One tyrosine stands out on this target. It sits just past a short loop, at the start of a helix, where a binder can cover its broad aromatic face. Around it the surface is strongly charged: lysines and arginines on one side, glutamates and an aspartate on another. A binder here has to offer something greasy to the tyrosine and the right charge to each neighbor.

The target is phosphoribosyl-ATP pyrophosphatase, possibly one domain of it. The binder is a nanobody, a single antibody domain that makes contact mainly through three loops, CDR1, CDR2 and CDR3. Structures and outcomes alike are computed; no experiment stands behind them.

Target sequence: MDYLQELWEVILNRVKNPREGSYTSKIAMKGKGYAARKVGEEAVEVIVAALEEGKDSLVYEAADLIYHLMVLLAISGVSWEEVVKELESRARHRGGGSAGSGG

Starting binder sequence: QVQLVQSGGGLVQAGGSLRLSCAASVRLSTLYLIGWYRQAPGKQRELVADIDSHGDPDYADSGKGRFTISRDNAKNTVYLQMNRLKPEDTAVYYCHALDDFYTDALAWGQGTQVTVSS

Folding the sequences together gives this model.
């Protein structure tokens, strides 16, 4: 179990079982539109960190972007595992595959 | 550990204004939420307002339309402008911040008394 999967489980739990004082639960209560805007905002912060700041800032903002993307996925009913499987599928299936008996 | 240092507050006549300040020991961009709770004698601590890392505010109904939360990233400071104060706004105001989504632990300032006389 990698750390990203562990993080996903925490996020999913906060979305499904809201808690007072939880930032993740607050995003979920505010809804998909708010969550989507946070993803866009964090993407801009990553760009600024890469172009204007240092490595530590870029690492920090990249982690924040990943976190907020996972929150949006959870609100939208899409699991982190599905995203990983899509990426794996591209690595295995680029250029087409053969389906059929014997093939 | 995030440290929060509050300033402002005091005694004011009904209808008056106060501005609370809260300075953080870290850049505001590293905080998911920062803002204020208040606690009147004999009551539960309640949210007043908070602001997220990108400046999106959230207000409790009790101060909506009268209170404005804002931030100054250069000074790592958030402000609560309280206008048209009422005696029921009398409370200890606590700055709070959230910097860890795993535990959802809030850091708290030392508290500042706001007293609104009629």
């Amino acid at each position: 179990m990698d750390y990203l999967q562990e993080l996903w489980e925490v996020i999913l739990n906060r979305v499904k079982n809201p808690r007072e004082g939880s930032y993740t639960s607050k995003i979920a209560m505010k809804g998909k539109g708010y969550a989507a805007r946070k993803v866009g905002e964090e993407a801009v912060e990553v760009i600024v960190a890469a172009l204007e700041e240092g490595k530590d800032s870029l690492v920090y903002e990249a982690a924040d972007l990943i976190y907020h993307l996972m929150v949006l996925l959870a609100i939208s009913g899409v699991s982190w595992e599905e995203v990983v499987k899509e990426l794996e599928s591209r690595a295995r299936h680029r250029g087409g595959g053969s389906a059929g008996s014997g093939g | 550990q995030v440290q929060l240092v509050q300033s402002g507050g005091g005694l004011v006549q009904a209808g008056g204004s106060l501005r609370l300040s809260c300075a953080a020991s870290v850049r505001l961009s590293t905080l998911y939420l920062i803002g204020w709770y208040r606690q009147a004698p004999g009551k539960q601590r309640e949210l007043v307002a908070d602001i997220d890392s990108h400046g999106d505010p959230d207000y409790a109904d009790s101060g909506k339309g009268r209170f404005t939360i804002s931030r100054d990233n250069a000074k790592n400071t958030v402000y609560l402008q309280m206008n048209r104060l009422k005696p029921e706004d009398t409370a200890v105001y606590y700055c709070h911040a959230l910097d860890d989504f795993y535990t959802d632990a809030l850091a708290w300032g030392q508290g500042t008394q706001v007293t609104v006389s009629s």

Residues are counted sequentially along each chain, not by an antibody numbering scheme. The distinctive tyrosine is the target's Y23. In the starting model, the binder's Y32 and L33 (CDR1) and L98 (CDR3) rest against it. CDR2 supplies charge: D50 and D58 pair with the target's K26, D52 with K38, and D56 with R37, while H54 lies by E41, E42 and E45. In CDR3, F101 meets Y67, Y102 reaches Y3 and L7, and D104 pairs with R14 and R19.

The first candidate carries S29→H, L33→K and H54→Y. The predicted direction of binding to the target is sharply downward, so the starting design stands. Originally L33 covers Y23 and K26, H54 sits among the glutamates, and S29 has no steady contact. The model finds no reliable placement for the new binder, so its contacts can't be read. One plausible problem is K33, which brings positive charge toward the target's K26, but the three substitutions can't be separated.

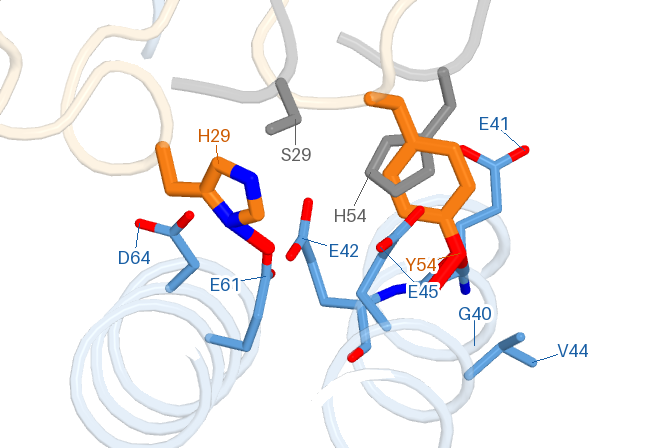
Close-up of S29→H and H54→Y near the target's E41, E42, E45 and D64, with old side chains gray, new ones orange and target residues blue. Each close-up shows one of several predicted models, with close polar atoms joined by dashes; the discussion ignores those that don't recur across predictions.

Next come T30→R, L33→M and Y102→V. This binder is predicted to bind the target more avidly than the best design so far, and it replaces it. In CDR1, T30 only grazes the target's Y60, whereas R30 lies against it and forms a hydrogen bond to it through its own backbone. M33 keeps L33's contacts with Y23 and K26. In CDR3, V102 gives up Y102's hydrogen bond to Y3 and most of its packing. The gain at Y60 may outweigh that loss, but the trio is scored together.

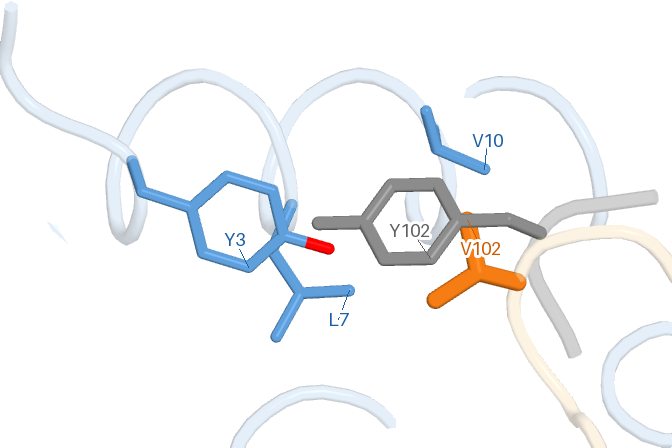
Close-up of Y102→V beside the target's Y3, L7 and V10.

R30→M now tests the new arginine by itself. It likely disfavors complex formation, according to the prediction, and R30 stays. M30 has only a faint contact with Y60, without the backbone hydrogen bond, and D58 also loses its salt bridge with K26. A new contact between L106 and the target's G21 doesn't make up for this. The inference is that the long, charged arginine suits this edge better than a greasy chain does.

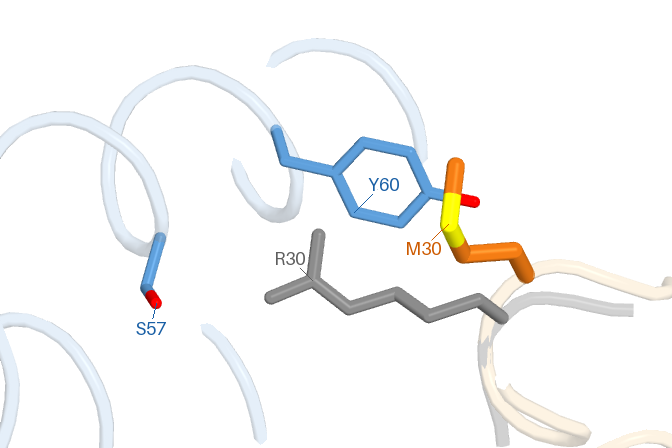
Close-up of R30→M near the target's S57 and Y60.

H54→N changes the CDR2 residue facing the glutamates. In its presence, predicted binding to the target appears diminished, and the best design so far is unchanged. There, H54 hydrogen-bonds to K38, E41 and E45 and packs against E41; N54 keeps only the hydrogen bond to E41. Asparagine is polar too, but smaller, which probably explains why it reaches fewer partners.

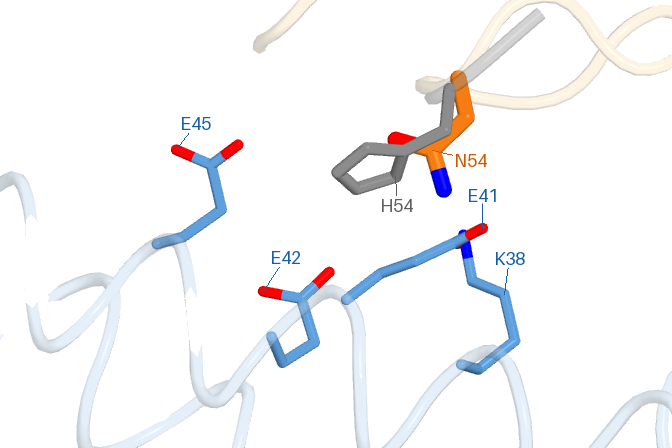
Close-up of H54→N among the target's K38, E41, E42 and E45.

Binding is examined next for R30→I, M33→D and L98→H together, and the predicted result is a large loss relative to the best design so far, which is kept. M33 and L98 both cover Y23, and R30 holds Y60. No dependable pose emerges for this candidate. Two greasy contacts with Y23 are replaced by polar or charged side chains, a likely handicap, though the blame can't be divided among the three.

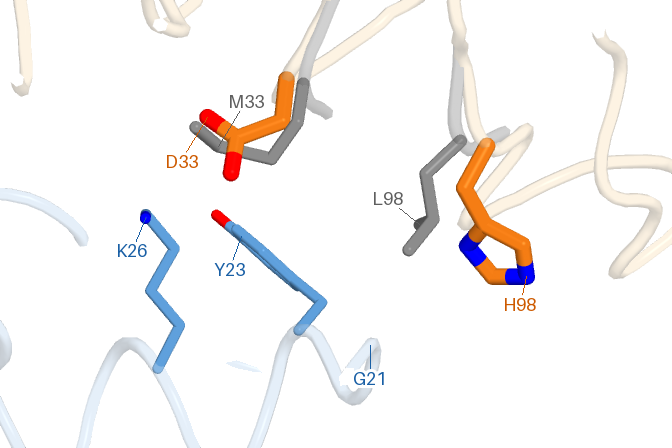
Close-up of M33→D and L98→H, laid onto the earlier design's pose, near the target's G21, Y23 and K26.

For Y32→N, S53→Q and D58→G, the predicted direction of binding is again steeply downward, and the best design so far holds. Y32 touches Y23, D64 and H68 and hydrogen-bonds to D64; N32 keeps only Y23. Q53 trades a hydrogen bond with K38 for one with E42. G58 has no side chain to pair with K26. Lost aromatic surface and lost negative charge both plausibly contribute, but the set doesn't show how much each matters.

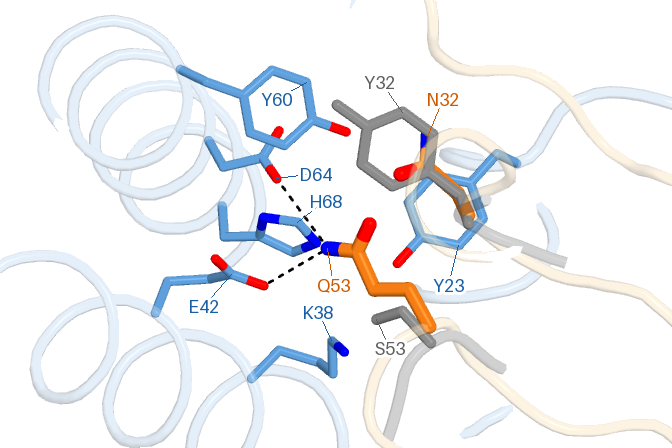
Close-up of Y32→N and S53→Q near the target's Y23, K38, E42, D64 and H68.

D58→Y isolates that CDR2 aspartate. The binder with it is predicted to bind the target far less avidly than the best design so far, so D58 remains. D58 packs against K26 and forms a salt bridge with it. With Y58 the model settles on no trustworthy pose. Tyrosine is bulky and carries no negative charge to answer the lysine, which is the likeliest reason.

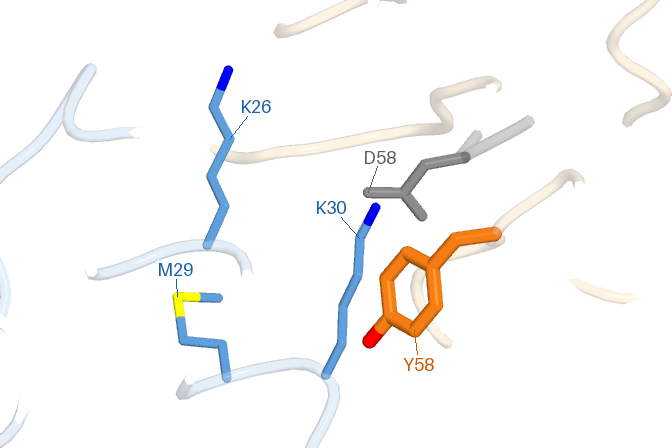
Close-up of D58→Y near the target's K26, M29 and K30.

M33→L restores the starting residue in CDR1, now alongside R30 and V102. The substitution likely favors complex formation, by the model's estimate, and becomes the new best. Both side chains are greasy and both cover Y23 and K26, so the direct contacts don't explain the gain. Elsewhere, D104 picks up a salt bridge with the target's R19.

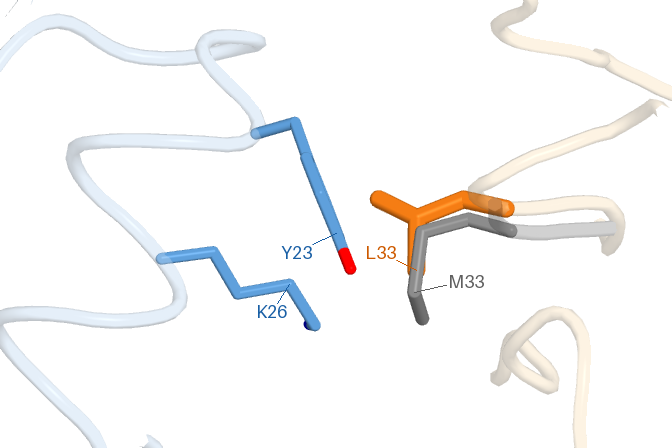
Close-up of M33→L over the target's Y23 and K26.

The next candidate combines L33→I, D50→S and D52→G. In their presence, predicted binding to the target appears greatly diminished, and the best design so far stays. D50 pairs with K26; D52 pairs with K38 and hydrogen-bonds to Y34. No pose can be relied on here. Removing two negative charges that face lysines is a reasonable suspect, though I33 changes at the same time.

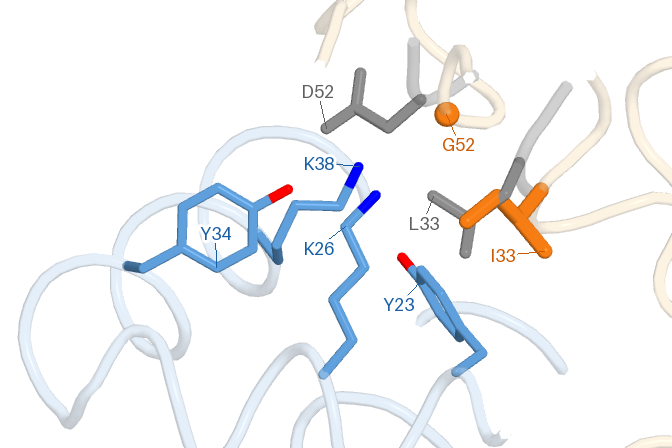
Close-up of L33→I and D52→G near the target's Y23, K26, Y34 and K38.

Binding is then examined for Y32→E alone, and the predicted result is a loss relative to the best design so far, so Y32 stays. E32 still reaches Y23 and H68 and gains a salt bridge with K38, but D52 loses its own salt bridge with that lysine. The new negative charge also lies close to the target's E42 and D64, and repulsion there probably costs more than the lysine returns.

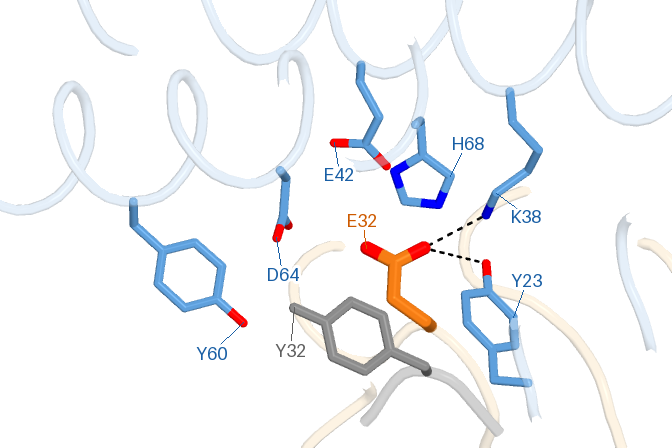
Close-up of Y32→E among the target's Y23, K38, E42, D64 and H68.

L33→Q puts a polar side chain over the central tyrosine. The predicted direction of binding is strongly downward, and L33 is retained. Q33 still touches Y23 but no longer K26, while H54 loses its hydrogen bond to K38 and D104 its packing on G21. Glutamine is a poor stand-in for leucine, probably because its polar end gains no new partner here.

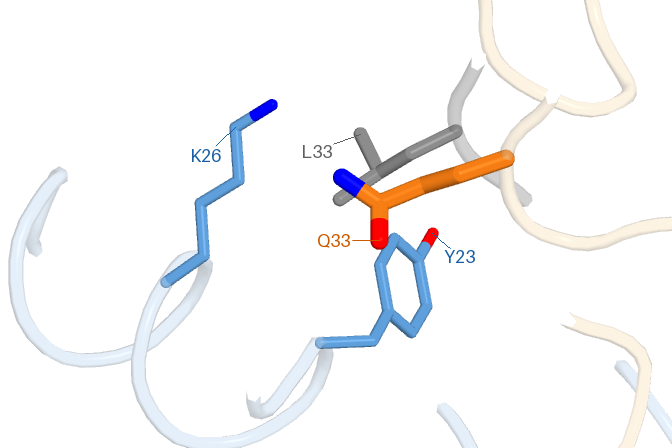
Close-up of L33→Q near the target's Y23 and K26.

Y32→H, L33→T and D52→S come together. This binder is expected to bind the target less avidly than the best design so far, which is kept. H32 holds Y23 and D64 but not H68, T33 hardly reaches Y23, and S52 gives up the salt bridge with K38. R27 gains salt bridges with E53 and E61. The lost greasy and charged contacts fit the decline, without showing which matters most.

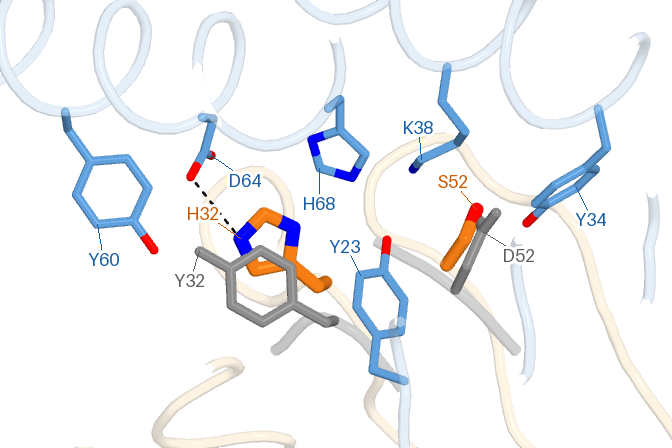
Close-up of Y32→H and D52→S near the target's Y23, Y34, K38, D64 and H68.

The following candidate has S53→A, F101→Y and L106→T. Together they likely disfavor complex formation in the model's view, and the best design so far stands. Y101 packs on Y23 and Y67 but leaves L7, A53 loses a slight contact with K38 and E42, and position 106 touches nothing steadily either way. H54 also drops hydrogen bonds to K38 and E45. The contacts don't single out a cause.

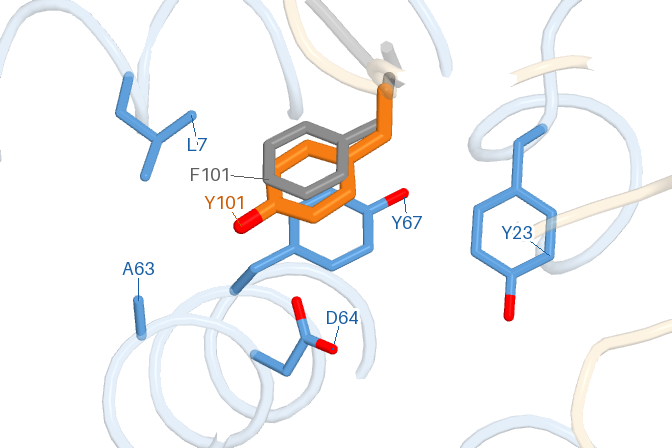
Close-up of F101→Y near the target's L7, Y23, D64 and Y67.

D100→N removes a negative charge from CDR3. In its presence, predicted binding to the target appears enhanced, and this is the new best. Neither D100 nor N100 has a steady target contact, and F101 even loses its packing on L7. The contacts leave the improvement unexplained.

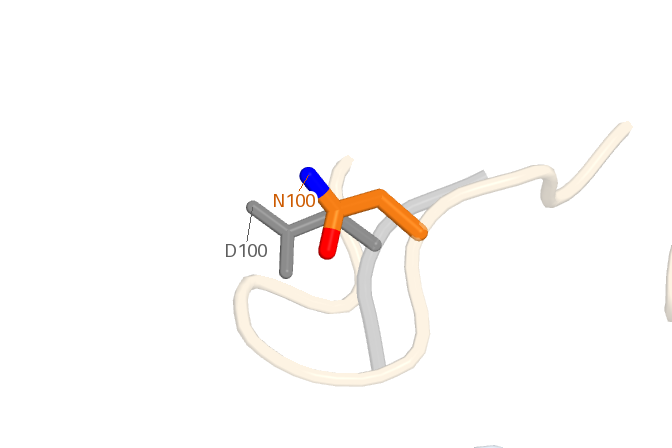
Close-up of D100→N, with no target residue near enough to be drawn.

Next, L33→F, H54→K and L98→F are examined for binding, and the predicted result is a large loss relative to the best design so far, which remains. F33 and F98 touch more target residues than the leucines do, including Y23 and K26. Yet K54 loses the hydrogen bond to E41, D56 its salt bridge with R37, and R30 its packing on Y60. More contact at the center may come at the expense of the edges, though the shared cause stays uncertain.

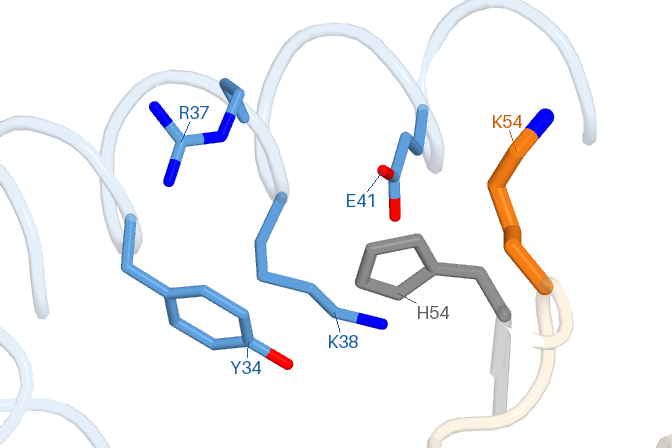
Close-up of H54→K near the target's Y34, R37, K38 and E41.

L106→A trims a greasy CDR3 side chain. The predicted direction of binding is essentially flat, so the best design so far is left as it is. Neither residue has a steady target contact, which fits the lack of change.

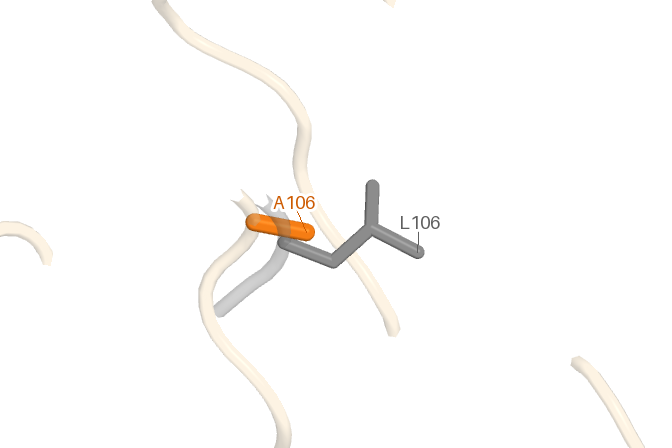
Close-up of L106→A, with no target residue near enough to be drawn.

I34→M, D99→H and F101→S come as a set. This binder is predicted to bind the target more avidly than the best design so far, and takes its place. Positions 34 and 99 have no steady target contact before or after. S101, though much smaller than F101, still packs on Y23 and Y67. Elsewhere Y32 regains H68, D58 adds a salt bridge with K30 and V102 settles on L7, while D104 loses a hydrogen bond to S22. None of the three substitutions can claim the gain.

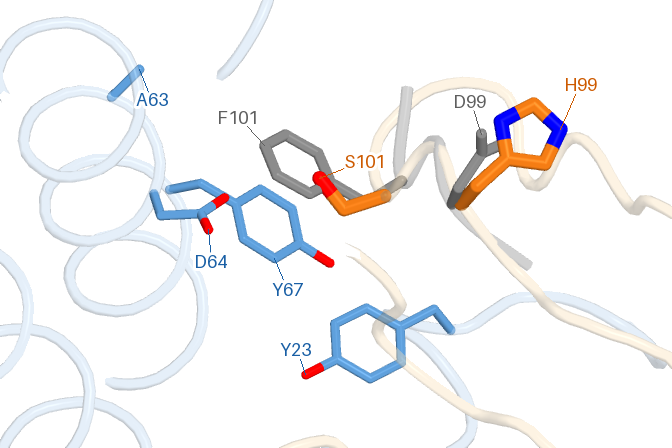
Close-up of D99→H and F101→S near the target's Y23, A63, D64 and Y67.

That candidate is the best overall. It is predicted to be a far stronger binder than the starting design, and its modelled interface is a confident one. It differs from the start by T30→R, I34→M, D99→H, D100→N, F101→S and Y102→V.

Final binder sequence: QVQLVQSGGGLVQAGGSLRLSCAASVRLSRLYLMGWYRQAPGKQRELVADIDSHGDPDYADSGKGRFTISRDNAKNTVYLQMNRLKPEDTAVYYCHALHNSVTDALAWGQGTQVTVSS

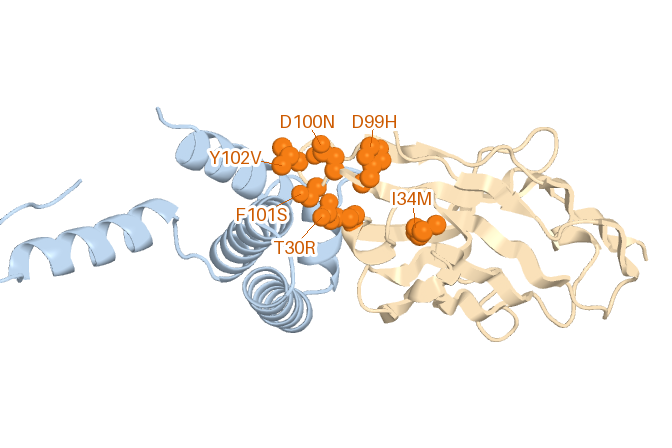
The whole final complex, target pale blue and binder pale orange, with the side chains that differ from the start shown as orange spheres.

What does this target want from a binder? The predictions favor a greasy, mid-sized side chain at position 33, over Y23 and K26: leucine ranks above methionine, and glutamine alone is very costly. Leucine at 98 serves the same tyrosine, though its replacements were only tried in groups. At 32, tyrosine suits Y23, D64 and H68, and a negative charge is best avoided beside E42 and D64.

CDR2 should answer the lysines with acid. D58 has the clearest support, since D58→Y alone is severely unfavorable; D50 and D52 fit the same logic, but were changed only alongside other residues. H54 suits the glutamates better than asparagine does, and R30 suits Y60 better than methionine does.

CDR3 is less settled. N100 is favored over D100 for reasons the contacts don't show, and 106 tolerates alanine. S101 and V102 appear in improved designs, but neither has been tested alone. The safest reading is to keep the greasy center and its ring of matched charges intact, and to explore around them.